Designing a minibinder against intraflagellar transport protein 80 homolog

The surface to be covered on intraflagellar transport protein 80 homolog is a largely helical patch, where aromatic and aliphatic side chains lie among charged ones. The binder is a helical miniprotein of 63 residues. All structures and binding effects described here are computed, and none has been measured.

Target sequence: MVQTLAWNDTSNLLCGIQDTRFTVWYYPNTVYVDKDLLTRTLYEKDASDFSKNPQIVHFVGNQITIRRADGSLIHVNISPYPVILHEYVSSSKWEDAVRLCRFVKDQTMWACLAAMAVANKDMATAEIAYASIGEIDKVQYINSIKDLPSKESRMAHMLLFSGNMQEAETLLLQTGLIYQAIQVNINLYNWDR

Starting binder sequence: RVIEVMEYMRDNVESREDRRILRRIIRKLKNGESVNRTIRRLERKGDDMSLVAAGILKLLLGQ

Here is the predicted structure of the unmutated complex.
């Protein structure tokens, strides 16, 4: 059962606590792009020490502030790299995004970049990112249509989805319902003070 | 803030040379070198690590 959620102040990062799990989804929109990457684009840690009914106060920059049941505060610092990656992508600085991922050498960061690149139809970056996470079939697909620029973009996007369209659609609906239920619970919990 | 990000990078790089570069960046910033001057110095150096650091500093400064 998800207990509390919060969005990042500047970027579309989401954090949440469910029972004994603290999760940060670095790019929740991954569910709409490539369902296989959803569990590869998040950070999890054990939250047994947080308390029985923790509340996320806010998610600012790379710091998440959590209030324990006794009113005391916990400050969790996460990697600053996902926020930086979001900024590069939003500014269409794909070379800087790739350079960051090469520097960080983290499969999770590459998976985020792959999802972001597909979402923004930057197939050159998507190819590099998918290759870096070992998704050879997806790399071969992208290569096969790379020489057809605008048609290539549309076909790559559609085929990545349609290769698992029924499963992706089902997972998207389930994930979407989960996120909506989580958001409602946060709103009710915060306003039921 | 800027220093906190550079310290995170220092603690998480595997390369001894990259760690050395980051330690110098942190030292210069703690000693009062402006972020803009640090960016210019890193851009003049031009190696991969320096360019990554400069890019990140630009993002943080522009926010």
């Amino acid at each position: 059962m998800v207990q509390t959620l919060a969005w990042n102040d500047t970027s579309n990062l989401l954090c949440g606590i469910q029972d004994t799990r603290f999760t940060v989804w670095y790019y929740p929109n991954t569910v709409y792009v490539d369902k296989d990457l959803l569990t590869r684009t998040l950070y999890e840690k054990d939250a047994s020490d947080f308390s029985k009914n923790p509340q996320i106060v806010h998610f600012v920059g790379n710091q998440i502030t959590i209030r324990r049941a006794d009113g005391s505060l916990i400050h969790v610092n996460i990697s600053p790299y996902p926020v930086i990656l979001h900024e590069y992508v939003s500014s269409s600085k794909w070379e800087d995004a790739v350079r960051l991922c090469r520097f960080v050498k983290d499969q999770t960061m590459w998976a985020c970049l792959a999802a972001m690149a597909v979402a923004n139809k930057d197939m050159a970056t998507a190819e590099i990112a998918y290759a870096s996470i070992g998704e050879i079939d997806k790399v071969q697909y992208i290569n096969s249509i790379k020489d057809l620029p605008s048609k290539e973009s549309r076909m790559a996007h559609m085929l990545l989805f349609s290769g698992n369209m029924q499963e992706a659609e089902t997972l998207l609906l389930q994930t979407g319902l989960i996120y909506q239920a989580i958001q409602v619970n946060i709103n009710l919990y915060n306003w039921d003070r | 803030r800027v220093i906190e990000v550079m310290e995170y990078m220092r603690d998480n790089v595997e390369s001894r040379e990259d760690r050395r570069i980051l330690r110098r960046i942190i030292r210069k910033l703690k000693n009062g070198e402006s972020v803009n001057r640090t960016i210019r110095r890193l851009e003049r150096k031009g190696d991969d690590m320096s360019l990554v650091a400069a890019g990140i500093l630009k993002l943080l400064l522009g926010q």

Every mutation is in the binder, and each mutant is compared with its parent, the best design so far.

Problem: Gly55 lies in helix 4 of the starting binder, which has no reliable placement on the target. What does Gly55Ser do?

Solution: The mutant ranks better and becomes the parent. Ser55 hydrogen bonds to the target's Tyr88 and Asp96. Its hydroxyl probably helps locate the helix by supplying polar contacts that glycine cannot offer.

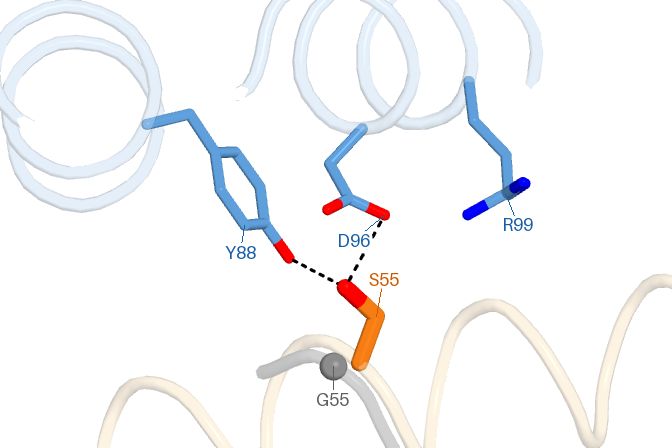
Gly55Ser beside target Tyr88, Asp96 and Arg99, with the old residue gray, the new one orange and the target's residues blue. Each close-up shows one of several predicted models, with close polar atoms joined by dashes; the text follows the consensus of the predictions, so the two can differ.

Problem: Loop residue Glu14 has no lasting contact with the target, while Met49 in helix 4 rests on target Phe103. How does Glu14Asp/Met49Phe fare?

Solution: It scores below the parent and is dropped. The binder no longer docks reliably, so the contacts cannot show which mutation is responsible.

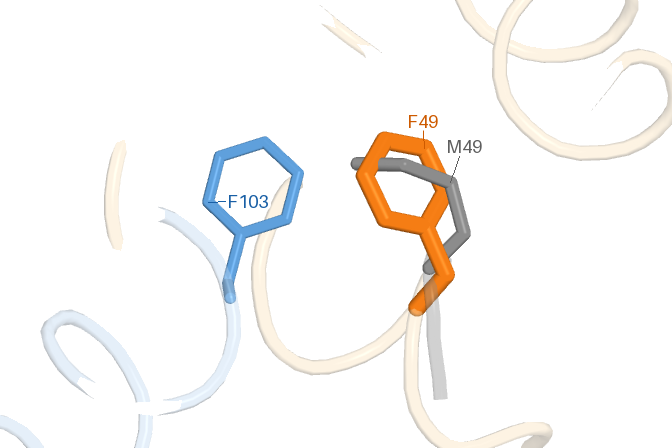
Met49Phe beside target Phe103.

Problem: In helix 1, Val5 grazes target Pro80 and Ile84, and Met9 lies against target Tyr81 and Phe103. What follows from Val5Glu/Met9Ile?

Solution: The pair is expected to reduce affinity sharply, and the parent stays. No dependable binding geometry remains. A carboxylate beside nonpolar residues may be costly, and branched isoleucine may lack methionine's reach, but the two effects are not separated.

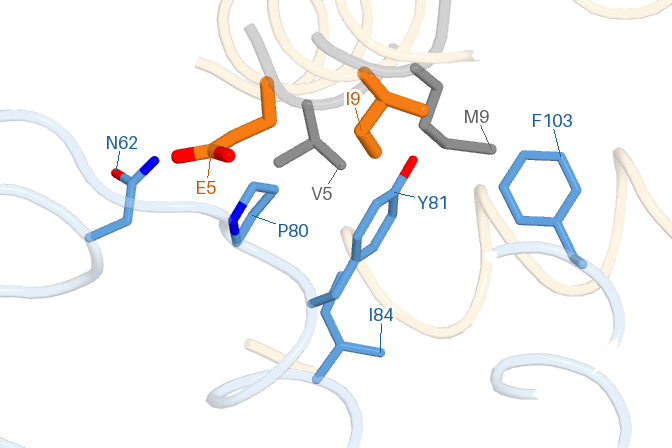
Val5Glu/Met9Ile laid onto the parent's pose, with target Asn62, Pro80, Tyr81, Ile84 and Phe103.

Problem: Neither Lys30 in helix 2 nor Asp48 in helix 4 consistently touches the target. Does Lys30Arg/Asp48Glu make a difference?

Solution: The calculation favors it, and both mutations are carried forward. Arg30 stays out of contact, while Glu48 just reaches target Arg99. A longer acidic side chain may suit this basic neighbor, though so faint a contact does not fully explain the gain.

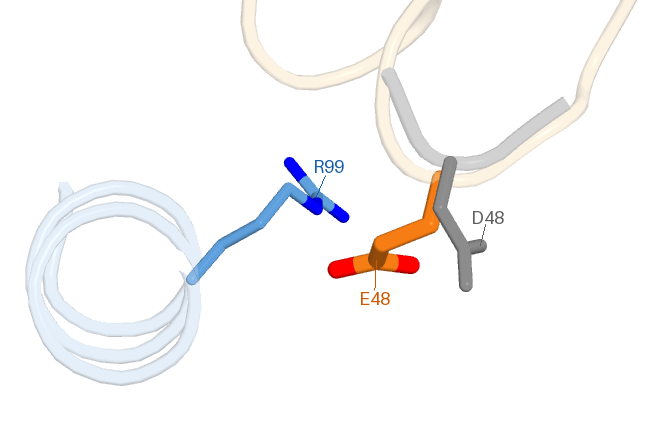
Asp48Glu beside target Arg99.

Problem: In helix 4, Val52 sits against target Arg99 and Phe103, and Leu59 against target Ile84, Glu87 and Tyr88. What is the effect of Val52Asp/Leu59Arg?

Solution: This mutant ranks far worse and is set aside. Its position on the target becomes uncertain. Both mutations put a charge where a hydrophobic side chain packs, and the cost of stripping water from those charges probably outweighs any attraction to nearby opposite ones.

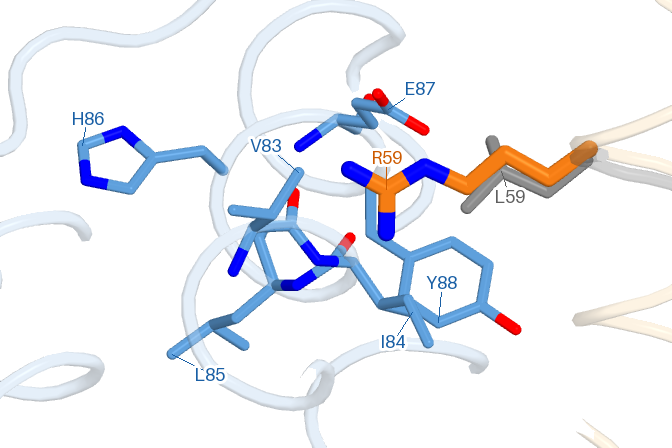
Leu59Arg laid onto the parent's pose, with target Val83 through Tyr88.

Problem: Met9 in helix 1 contacts the target's Tyr81 and Phe103. How does Met9Phe alone compare?

Solution: It is expected to hurt greatly, so methionine stays. The model no longer settles on a clear complex. Although the neighbors are aromatic, a rigid ring probably cannot fit them as flexible methionine does.

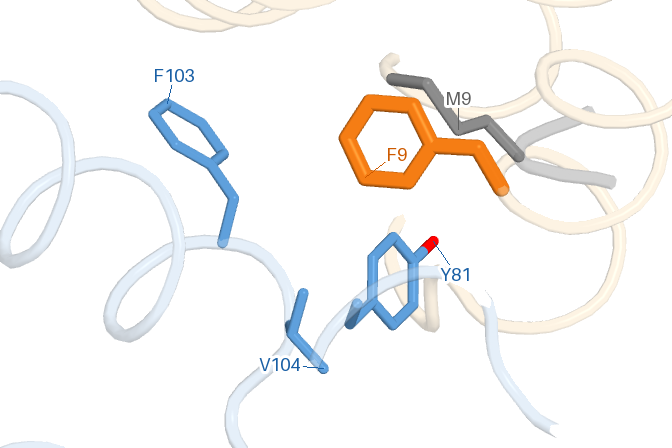
Met9Phe with target Tyr81, Phe103 and Val104.

Problem: Tyr8 in helix 1 covers target Ser79, Pro80 and Tyr81, and Ser55 hydrogen bonds to target Tyr88 and Asp96. What happens with Tyr8Phe/Ser55Val?

Solution: The mutant scores far below the parent and is discarded. It has no trustworthy docked arrangement. Each mutation removes a hydroxyl, and valine cannot make serine's side-chain hydrogen bonds, a plausible cause, though the change at position 8 may also contribute.

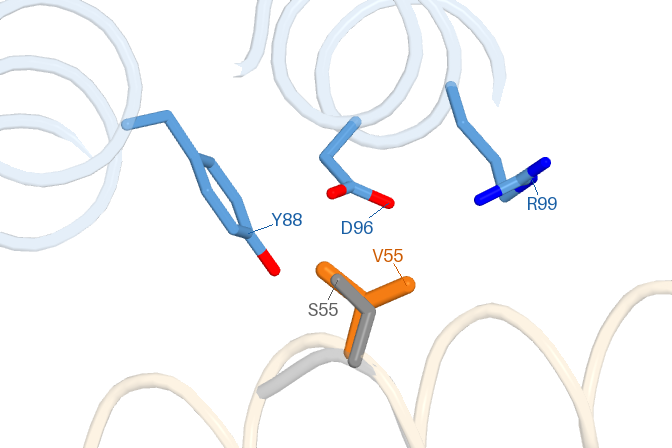
Ser55Val laid onto the parent's pose, with target Tyr88, Asp96 and Arg99.

Problem: Tyr8Arg replaces the ring lying over target Ser79, Pro80 and Tyr81 with a long, charged chain. How does it rank?

Solution: It ranks far worse, and Tyr8 is retained. The binder cannot be placed with confidence. This stretch of the target seems to prefer tyrosine's broad, neutral surface to a mobile positive side chain.

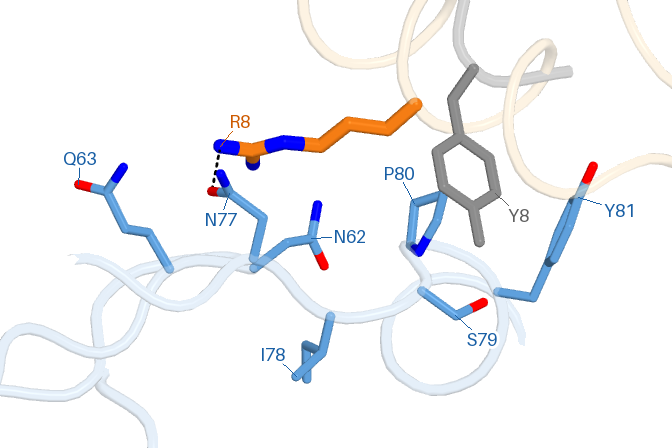
Tyr8Arg with target Asn62, Gln63 and Asn77 through Tyr81.

Problem: Thr38 in helix 3 has no regular partner on the target, and Met49 leans on target Phe103. What does Thr38Asp/Met49Phe bring?

Solution: It is expected to enhance affinity greatly and becomes the parent. Asp38 makes no steady contact, and Phe49 packs against target Phe103. Elsewhere, binder Arg1 gains a salt bridge to target Glu87 and binder Glu48 settles against target Arg102 and Phe103, while binder Leu59 leaves target Ile84. Aromatic packing may reseat the binder. However, Met49Phe also appears in the disfavored Glu14Asp/Met49Phe, made before Arg30 and Glu48 were present, so context matters and neither mutation earns sole credit.

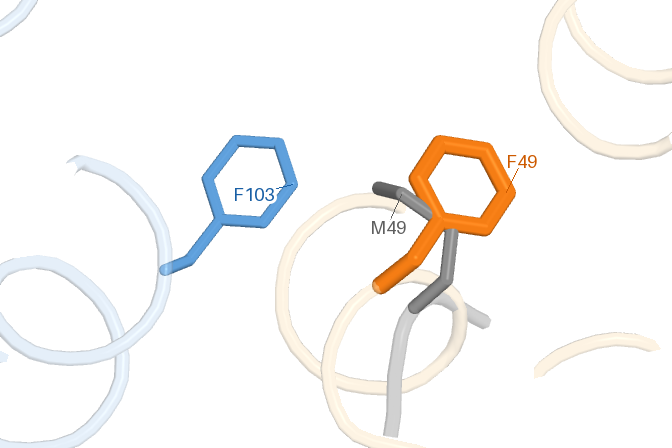
Met49Phe beside target Phe103.

Problem: Tyr8 still covers target Ser79, Pro80 and Tyr81, and Leu51 in helix 4 lies along target Arg99. How does Tyr8Val/Leu51Glu perform?

Solution: The calculation strongly disfavors it, and neither mutation is kept. Val8 touches target Pro80 and Tyr81 but not Ser79, while Glu51 keeps the packing on Arg99 and adds a salt bridge. The ion pair may fail to repay the lost aromatic surface, or may itself be a poor trade for leucine.

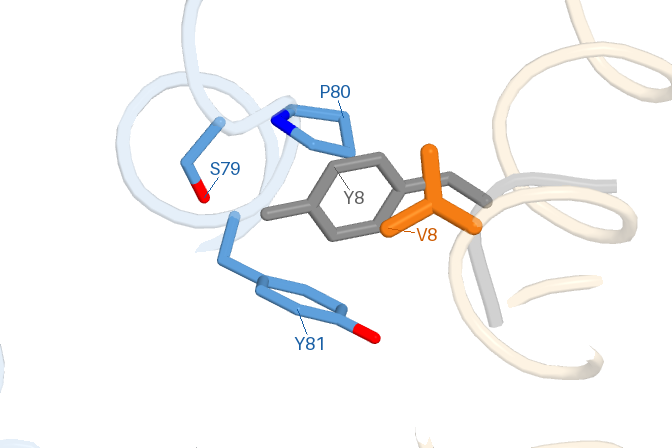
Tyr8Val with target Ser79, Pro80 and Tyr81.

Problem: Ser55 links target Tyr88 and Asp96, and Leu60, further along helix 4, brushes target Glu87. What comes of Ser55Gln/Leu60Gln?

Solution: A large loss of affinity is predicted, so the parent stands. Gln55 packs against and hydrogen bonds to target Asp96 and Arg99 but lacks the bond to Tyr88, and Gln60 skims target Ile84. Glutamine may be too long for serine's niche, although the effect of losing Leu60 cannot be separated out.

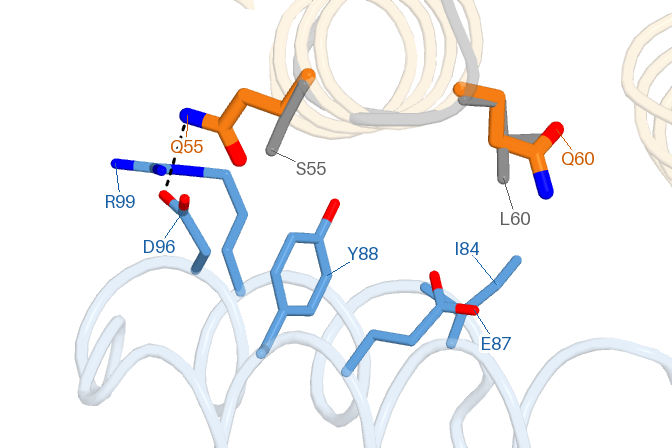
Ser55Gln/Leu60Gln with target Ile84, Glu87, Tyr88, Asp96 and Arg99.

Problem: Phe49 meets target Phe103, and Phe49Tyr adds a hydroxyl to the binder's ring. What is the result?

Solution: The mutant scores far below the parent, which keeps Phe49. Tyr49 still contacts Phe103, but binder Glu48 loses its own packing there and a salt bridge to target Lys105. Accommodating the hydroxyl probably disturbs this end of helix 4.

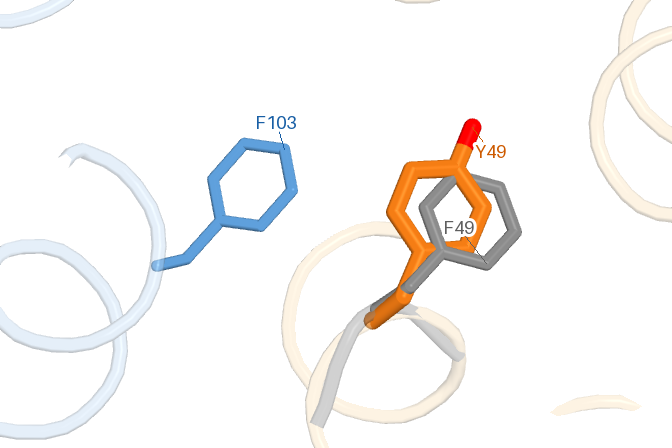
Phe49Tyr beside target Phe103.

Problem: Val52 nestles among target Arg99, Leu100 and Phe103. How does Val52Met change the prediction?

Solution: It is expected to hurt considerably and is not adopted. Met52 keeps those partners and also reaches target Tyr88, but binder Glu48 loses its packing on target Arg102 and Phe103 and its salt bridge to Lys105. The longer side chain may wedge the helix away, gaining local contact at a neighbor's expense.

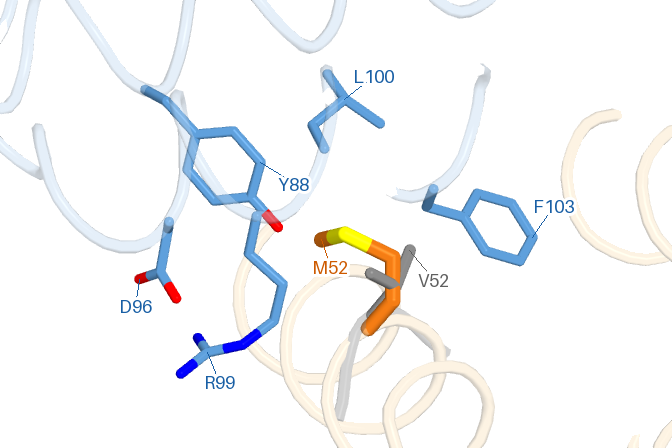
Val52Met with target Tyr88, Asp96, Arg99, Leu100 and Phe103.

Problem: Loop residues Glu14 and Ser15 make no persistent target contact. Where does Glu14Lys/Ser15Asp rank?

Solution: It is about level with the parent, which stays in place. Neither new residue engages the target, which probably explains why rearranging charge here matters little.

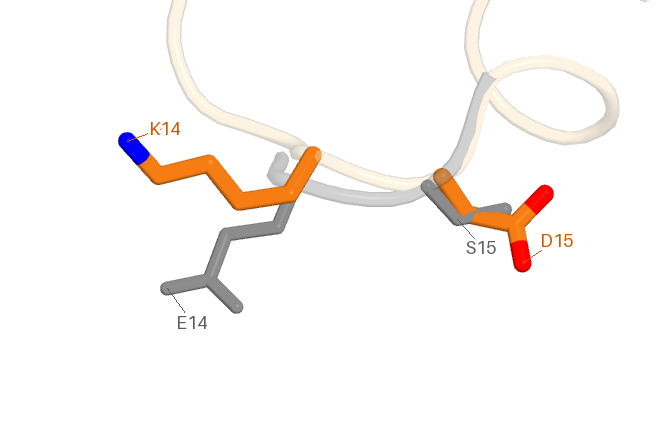
Glu14Lys/Ser15Asp, with no target residue close enough to be drawn.

Problem: Arg1, at the binder's N terminus, forms a salt bridge with target Glu87, and Leu59 rests on target Glu87 and Tyr88. What does Arg1Tyr/Leu59Ile do?

Solution: It ranks worse and is left behind. Tyr1 lies against target Gly61 instead, while Ile59 keeps leucine's partners. The missing salt bridge is a likely cause, though isoleucine's different branching may also count.

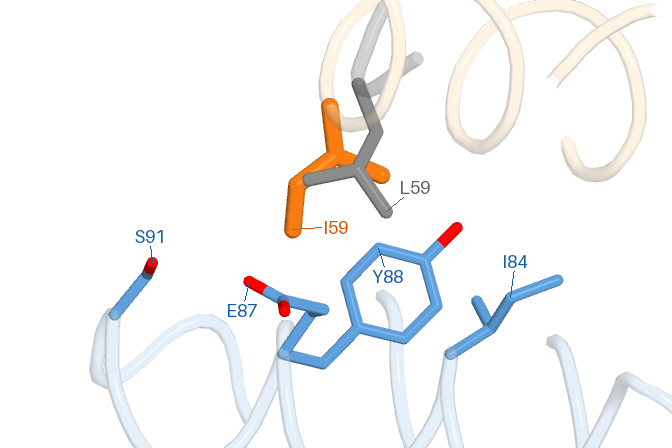
Leu59Ile with target Ile84, Glu87, Tyr88 and Ser91.

The best design overall is Lys30Arg/Thr38Asp/Asp48Glu/Met49Phe/Gly55Ser. It ranks far better than the start and has a confidently predicted interface.

Final binder sequence: RVIEVMEYMRDNVESREDRRILRRIIRKLRNGESVNRDIRRLERKGDEFSLVAASILKLLLGQ

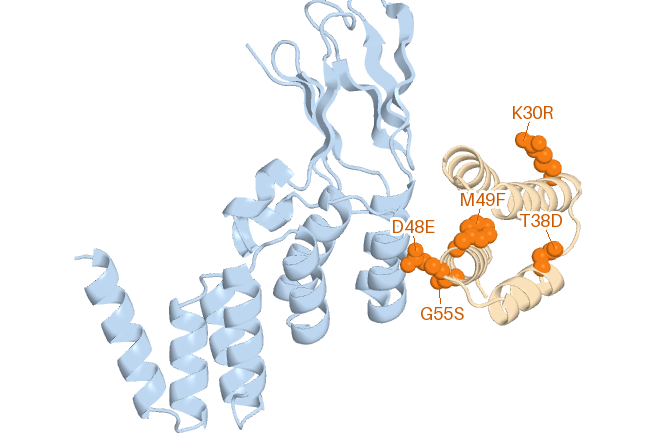
The final complex, with the target pale blue, the binder pale orange and the side chains that differ from the start as orange spheres.

The predictions favor an interface carried by binder helices 1 and 4. On helix 1, they favor tyrosine at position 8 over target Ser79, Pro80 and Tyr81, and flexible methionine at 9 against target Tyr81 and Phe103. Small nonpolar residues complete this side, with binder Val5 on target Pro80 and Ile84, and binder Val13, in the following loop, on target Phe103.

On helix 4, the favored combination has glutamate at 48 reaching target Lys105, phenylalanine at 49 on target Phe103, and compact valine at 52 among target Arg99, Leu100 and Phe103. Serine at 55 offers a short hydroxyl-bearing side chain to target Tyr88 and Asp96. Leucines at 51 and 59 add packing, and outside the helix, arginine at position 1 pairs with target Glu87.

The calculation argues against charges at the binder's hydrophobic contacts, extra bulk at 9 or 52, and a hydroxyl on the ring at 49, although much of the evidence on charge comes from paired mutations. It favors side chains that fit their own site while leaving their neighbors' contacts intact.